Scientist: The target is a GYD domain-containing protein from a Patescibacteria bacterium: MKGIKDAPAHVEESKKAFAAVGCKMVAHYFVMGEYDAVAIVEAPSDEVLMTHMAGVGARGEIRTTTLRAFPTEEFAEMVKKLP

The starting antibody Fv, with heavy (HC) and light (LC) chains each numbered sequentially, is: VH: QVQLVQSGAEVKKPGSSVKVSCKASGGSISKDNISWVRQAPGQGLEWMGWIVPIYGTINYAQKFQGRVIITADESSNTAYMELNSLKSEDTAVYYCAKIDDDDDDDDDYDRYYAFDIWGQGTMVTVSS VL: DIVLTQTPLSLPVSLGDQASISCRSSQSLLDSDGNTYLHWYLQKPGQSPKLLIYKVSNRHSGVPDRFSGSGSGTDFTLKISRVEAEDLGVYFCSQVTKALIYTFGAGTKLELK

This is the structural model for those sequences.
Amino acid sequence: MKGIKDAPAHVEESKKAFAAVGCKMVAHYFVMGEYDAVAIVEAPSDEVLMTHMAGVGARGEIRTTTLRAFPTEEFAEMVKKLP
Amino acid sequence: QVQLVQSGAEVKKPGSSVKVSCKASGGSISKDNISWVRQAPGQGLEWMGWIVPIYGTINYAQKFQGRVIITADESSNTAYMELNSLKSEDTAVYYCAKIDDDDDDDDDYDRYYAFDIWGQGTMVTVSS
Amino acid sequence: DIVLTQTPLSLPVSLGDQASISCRSSQSLLDSDGNTYLHWYLQKPGQSPKLLIYKVSNRHSGVPDRFSGSGSGTDFTLKISRVEAEDLGVYFCSQVTKALIYTFGAGTKLELK
């Protein structure tokens, strides 16, 4: 990770940028392994989030992989609808 | 505190384009949401769209889709609004405005998404 | 689109009067987070708008306590307990959606009789 001493400040800057488009970074962890960090973000729509993430990628500083996530309680409700 | 200073008044012919600048001082607008709002003479306020400069994230009001282009230049700390295919009804004062700042003491980033800082306005007159 | 309807459009007053301005929304502004993102702005003659009240009832920094906001759901009110000369101008209500899409009321002009 380049600039590891600056990494916590970059997280705060990222939180501000998400908030500026109506998103909220609920959690962030620096991780060990194939990825350097993982974040959980709430967004008003998939479209808003994807537009923001396209901008992040276009700067060429961070590579991201985005997963749609469902809290356990939401998933439980979805499962109740299965036949 | 951030201050927003806009470019000067313009007189344009129908069918042409205008590009209004909004330069910030007293702080970076890179991570801010900068909106454009216009006001025709004697009329109310009309939101046109916004940009968050750091990633170029944009949202346009449906009315202006296809005619408005909002951009930013982080190096000059300046946002721009370009309106194309001008008509006489586009005669208005055009404002840039910034939403409320993030509160560093608040982990929830409780913003109220109101325009707390406004530029001085730019009069654009469209006439033959 | 969420439509905000302000009444009255013109409000003639004498200095020292109490003034009341209504803003009605075409649909409830209560957000799923429990907040209501309804704001009030004042535009004095020849000036840019200024934020006055945010989230229904919160006065922005430097706003005198003679200004108060109230309401919920679809009906909102701005009150001025004792109008002063510097209060004259046009008052706008505004709302913002989850996707940060803004609309404004048509405005209420507070003017001397």

Colleague: Every structure here, and every gain, loss or tie, is computed rather than measured.

Scientist: What do HC Y55R in CDR-H2 and HC D108S in CDR-H3 do in the first round?

Colleague: Predicted binding is reduced. HC Y55 lies against target A17, H52, G55, V56 and R59, while HC D108 forms a salt bridge with target K24. Arginine might be repelled by target R59, but the variant cannot be placed reliably, and neither mutation is isolated.

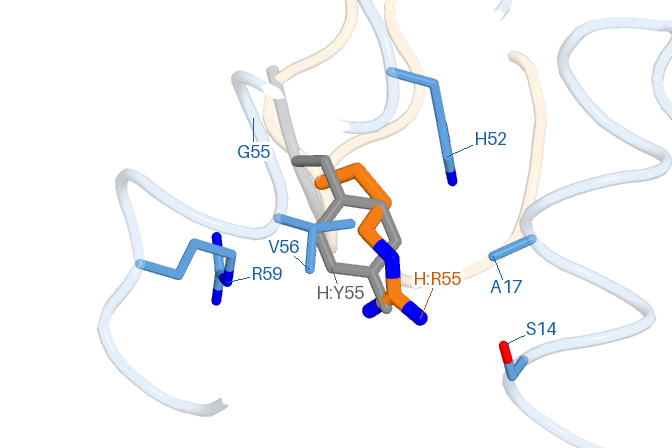
HC Y55R near target H52, V56 and R59, with the old side chain gray, the new one orange and target residues blue. Only one of the repeated predictions is pictured each time, with dashes for its possible hydrogen bonds; some don't hold up in repeat predictions, and the text doesn't count them.

Scientist: What about HC N33K in CDR-H1?

Colleague: It ranks worse than the start. The asparagine touches target A20 and hydrogen-bonds to its backbone. The new pose is uncertain, but lysine is probably too long for that close fit.

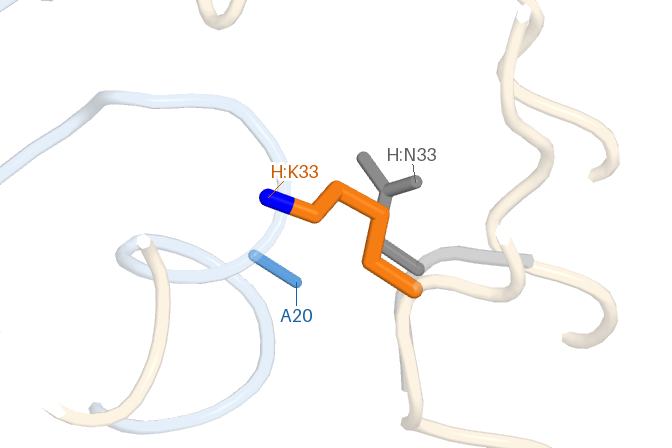
HC N33K beside target A20.

Scientist: And LC T97K in CDR-L3?

Colleague: Predicted binding is essentially unchanged, so the start stays. Neither side chain holds a steady target contact. HC Y109 trades contacts with target E12 and K15 for one with K24.

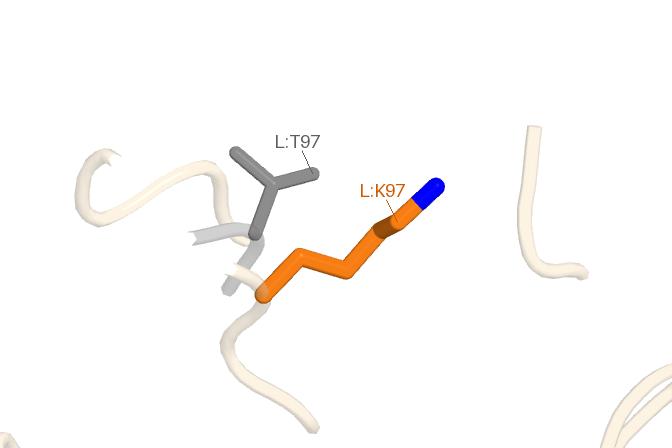
LC T97K, with no target residue close enough to draw.

Scientist: Suppose HC V52A, HC Y113M and LC L100A come together?

Colleague: Predicted affinity is lower. HC V52 and LC L100 flank target V21, and HC Y113 hydrogen-bonds to the backbone of target A19. No dependable pose emerges, but the alanines offer less hydrophobic surface and methionine lacks the hydroxyl, so any could contribute.

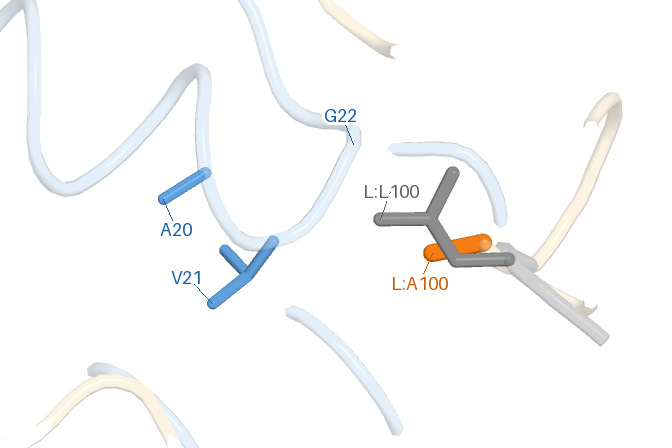
LC L100A near target A20, V21 and G22.

Scientist: How does HC Y55K fare alone?

Colleague: It ranks far lower. The ring's broad packing gives way to a flexible, positive side chain. Repulsion from target R59 is plausible, as with arginine, though the pose is too uncertain to tell.

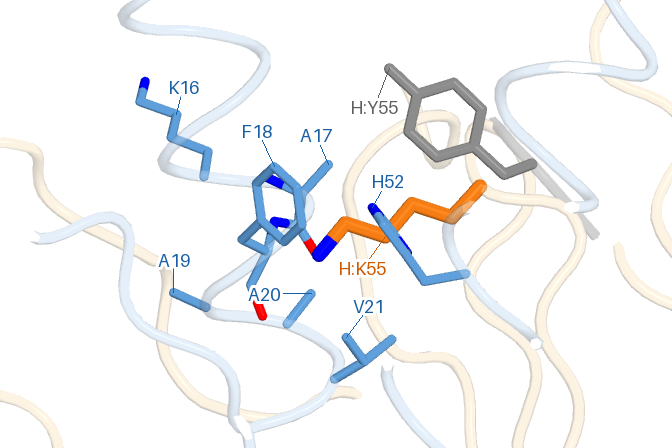
HC Y55K laid onto the earlier pose, near target A17, V21 and H52.

Scientist: What of HC N33S with HC D108E?

Colleague: The pair ranks worse. Serine may fall short of the backbone of target A20, and glutamate keeps the charge facing target K24 but changes its reach. Without a trustworthy pose, both explanations are guesses.

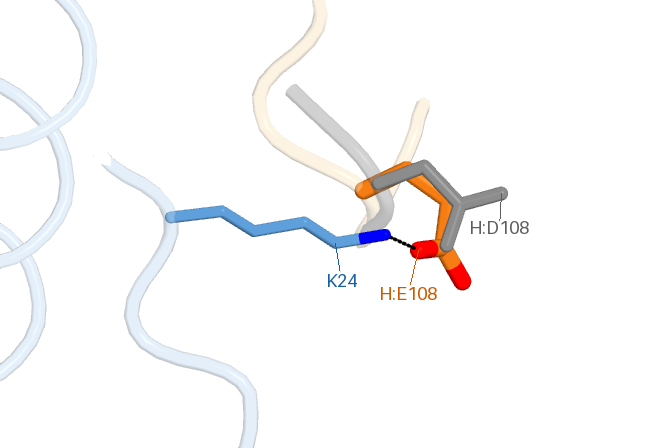
HC D108E beside target K24.

Scientist: And HC D104Y in CDR-H3?

Colleague: It ranks about level and is not kept. The aspartate only grazes target K16, and tyrosine finds no lasting partner. HC T57 loses its hydrogen bond to target H52, apparently at little cost.

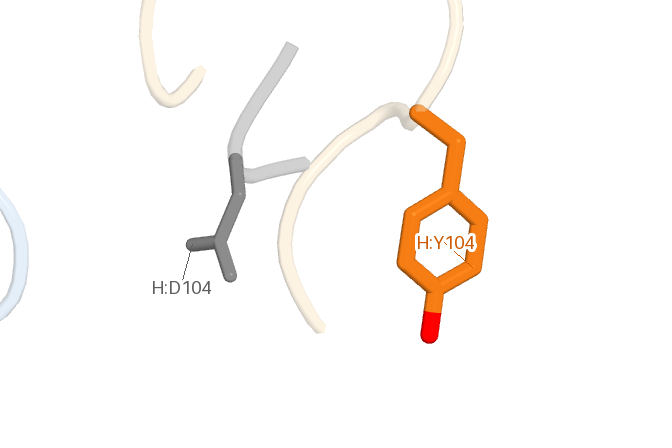
HC D104Y, with the old binder laid onto the new pose and no target residue near enough to draw.

Scientist: What happens with HC I54F and HC Y55N, neighbours in CDR-H2?

Colleague: Predicted affinity is about the same, leaving the start as the best design so far. Phenylalanine keeps the contacts with target R59 and adds V56. Asparagine covers less surface than tyrosine but hydrogen-bonds to target H52. Elsewhere, a salt bridge to target K16 appears and the one to K24 goes, so gains and losses may cancel.

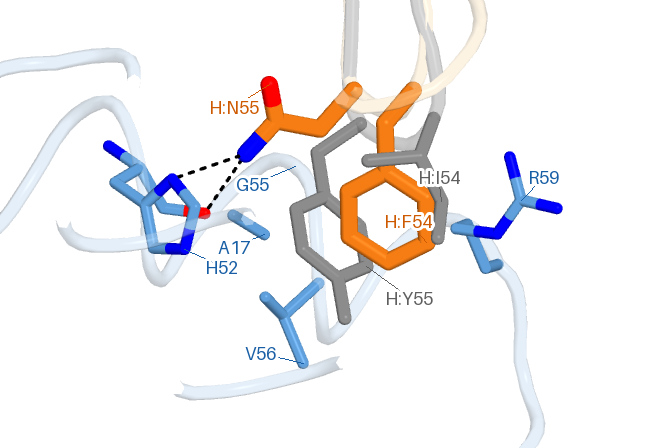
HC I54F and Y55N near target H52, G55, V56 and R59.

Scientist: How about HC Y55S with LC K98R in CDR-L3?

Colleague: Predicted binding is greatly improved, making this the best design so far. Serine hydrogen-bonds to target H52, as HC T57 stops doing so, and nestles against target G55. Glycine leaves the helix surface open, which may suit a small, neutral partner. LC R98 only brushes target G22 and P44, but the round cannot separate the mutations. The links to target E12 and K24 disappear, suggesting they are dispensable.

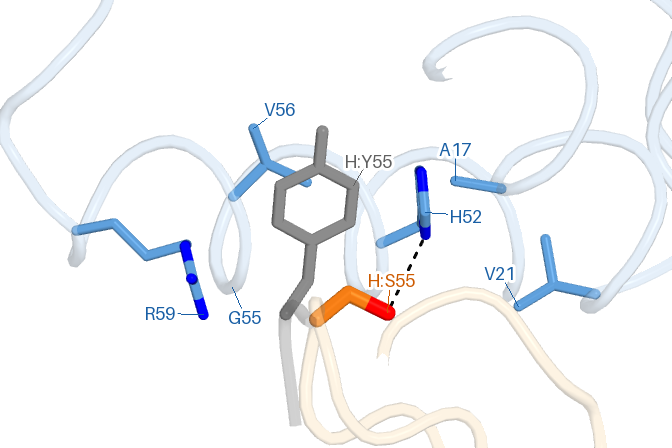
HC Y55S near target H52, G55 and R59.

Scientist: On that background, what does HC K31F in CDR-H1 do?

Colleague: Predicted affinity is higher, and the mutation is carried forward. Lysine's salt bridge to target E13 is lost, but the ring spreads across E13, K16 and A17. Even charged residues have nonpolar stems for a ring to rest on. HC D32 and D101 also gain salt bridges to target K16, perhaps because a competing positive charge is gone.

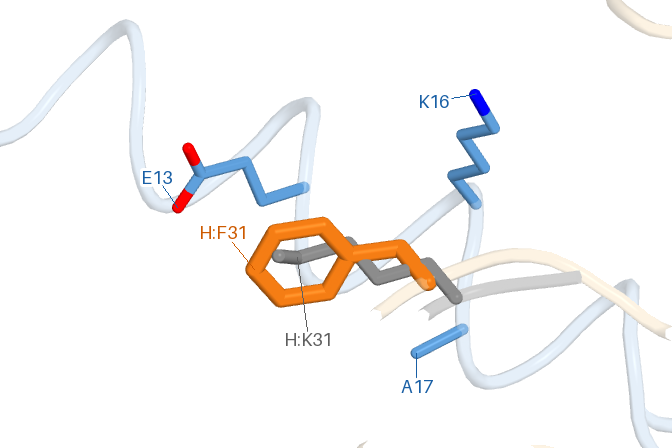
HC K31F against target E13, K16 and A17.

Scientist: Then HC F31E, D32Y and Y109E together?

Colleague: They rank lower than the best design so far. HC E31 puts a negative charge beside target E13, and both salt bridges to target K16 vanish. HC E109 also loses the tyrosine's packing on target K16 and A19. Any of these could hurt.

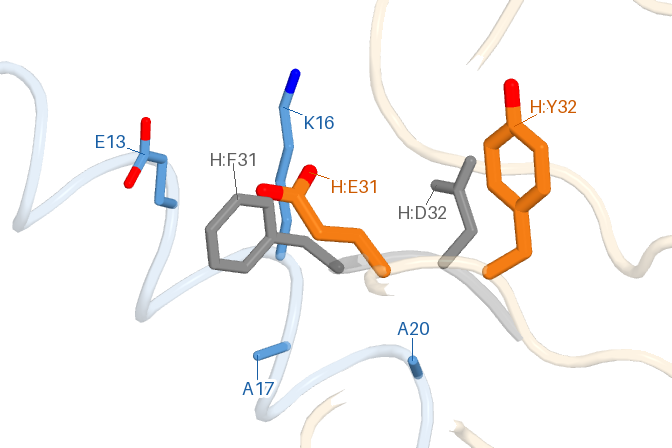
HC F31E and D32Y near target E13, K16, A17 and A20.

Scientist: And HC F31L, P53M and Y109F?

Colleague: Predicted binding is sharply reduced. Leucine misses target A17, while methionine, like proline, hardly reaches target R59. HC F109 shifts from target K16 and A19 to K24, and HC Y113 lets go of target A19. HC S55 also leaves target G55, so the damage may be spread over several loops.

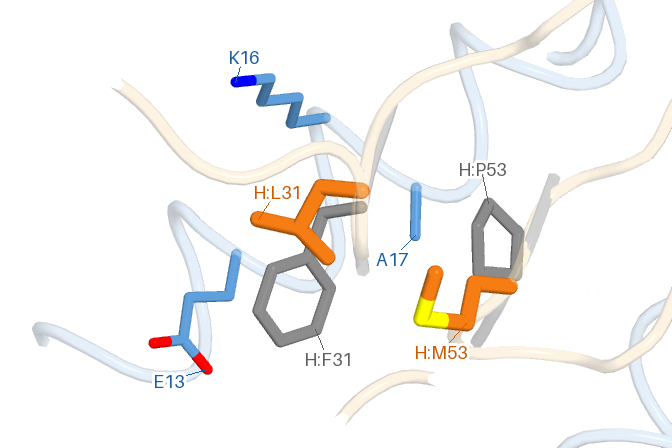
HC F31L and P53M with target E13, K16 and A17.

Scientist: What comes of HC I54F, HC R111Y and LC I101T?

Colleague: The combination ranks higher and becomes the best design so far. HC F54 again adds hydrophobic packing on target V56 and keeps its backbone hydrogen bond to target R59. In CDR-H3, HC Y111 stays against target A19 but loses arginine's bond to the target K16 backbone. LC 101 has no steady contact either way. The added packing may help, but I54F is never tried alone, and its earlier pairing only ties.

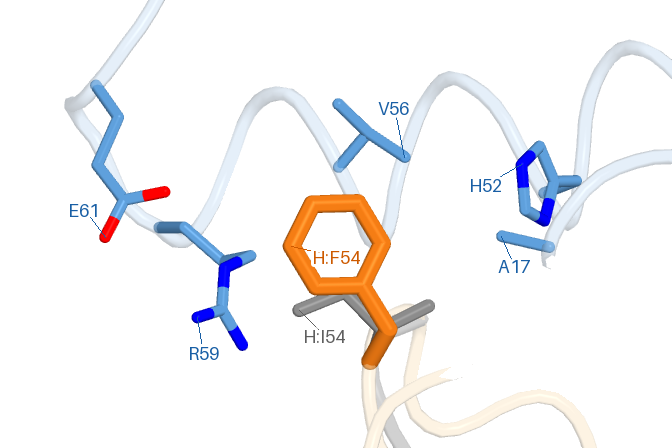
HC I54F near target H52, V56 and R59.

Scientist: From there, what about HC F31G?

Colleague: Predicted affinity is lower. Glycine gives up the ring's packing and merely skims target K16 and A20, while HC D101 loses its salt bridge. This suggests the ring itself matters, beyond removing lysine's charge.

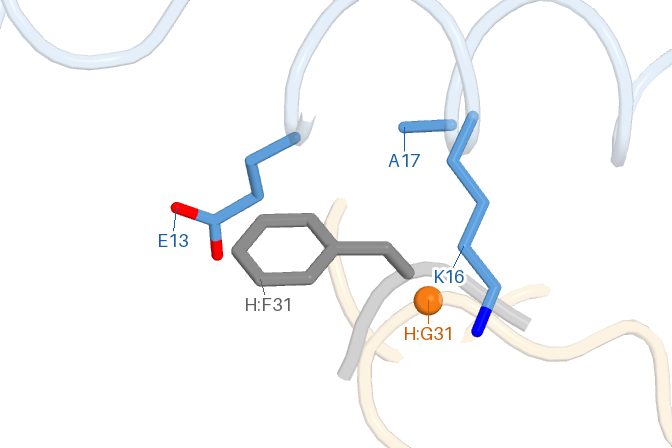
HC F31G near target E13, K16 and A17.

Scientist: And HC I58T in CDR-H2 with LC L100F?

Colleague: That ranks worse. HC 58 makes no stable target contact before or after, and phenylalanine touches target V21 and G22 as leucine does. Those contacts don't explain the result, though HC Y113 does lose its hold on target A19.

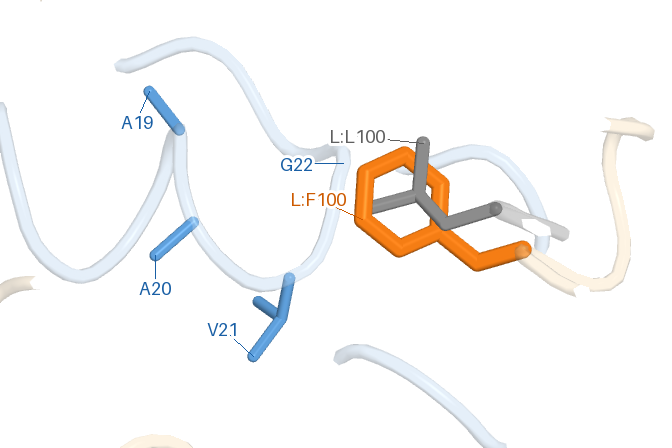
LC L100F near target A19, V21 and G22.

Scientist: How do HC S55G, D101N and Y109N fare?

Colleague: Predicted binding is reduced. Glycine loses serine's hydrogen bond to target H52, and neutral HC N101 cannot form a salt bridge with target K16. HC Y109 by now bonds to the backbone of target K15 and lies along K15, A19 and K24, whereas asparagine scarcely reaches K24. Each loss could contribute.

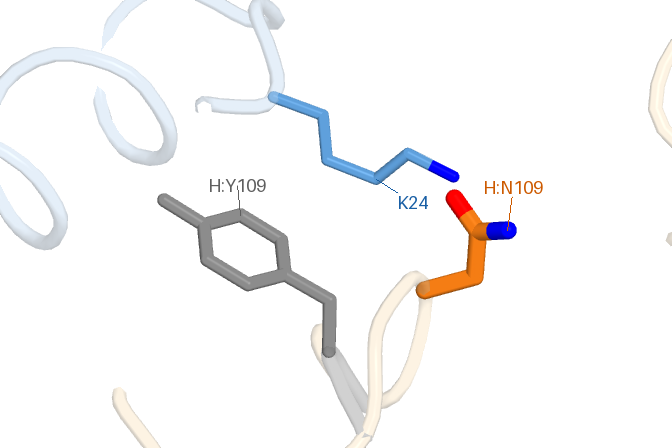
HC Y109N beside target K24, with the old binder laid onto the new pose.

Scientist: Which design ranks highest overall?

Colleague: The one carrying HC K31F, I54F, Y55S and R111Y with LC K98R and I101T. It ranks far better than the start, with a confidently predicted interface: VH: QVQLVQSGAEVKKPGSSVKVSCKASGGSISFDNISWVRQAPGQGLEWMGWIVPFSGTINYAQKFQGRVIITADESSNTAYMELNSLKSEDTAVYYCAKIDDDDDDDDDYDYYYAFDIWGQGTMVTVSS VL: DIVLTQTPLSLPVSLGDQASISCRSSQSLLDSDGNTYLHWYLQKPGQSPKLLIYKVSNRHSGVPDRFSGSGSGTDFTLKISRVEAEDLGVYFCSQVTRALTYTFGAGTKLELK

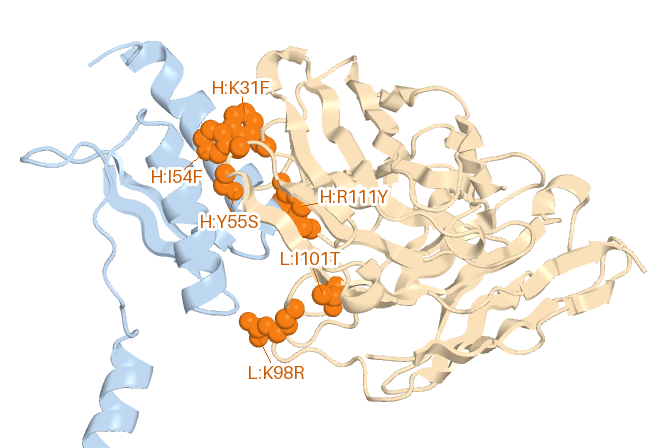
The final complex, with the target pale blue, the binder pale orange and side chains that differ from the start as orange spheres.

Scientist: So what does this target want from a binder?

Colleague: The predictions favor a close fit against two helical stretches. Along target E13 to V21, they favor an aromatic ring at HC 31, acids at HC 32 and 101 for target K16, and tyrosines at HC 109 and 113 around target A19. HC N33 bonds to the backbone of target A20, while HC W50, HC V52 and LC L100 give target V21 hydrophobic cover.

Along target H52 to R59, they favor a small, neutral hydrogen-bonding residue at HC 55 beside phenylalanine at HC 54, with framework HC E74 pairing with target R59. Many of these preferences rest on combined mutations or unchanged contacts; the ring at HC 31 has the most direct support.

The predictions argue against positive charge at HC 55, replacing HC N33, removing the ring at HC 31, and combinations that loosen the contacts with target K16 and A19.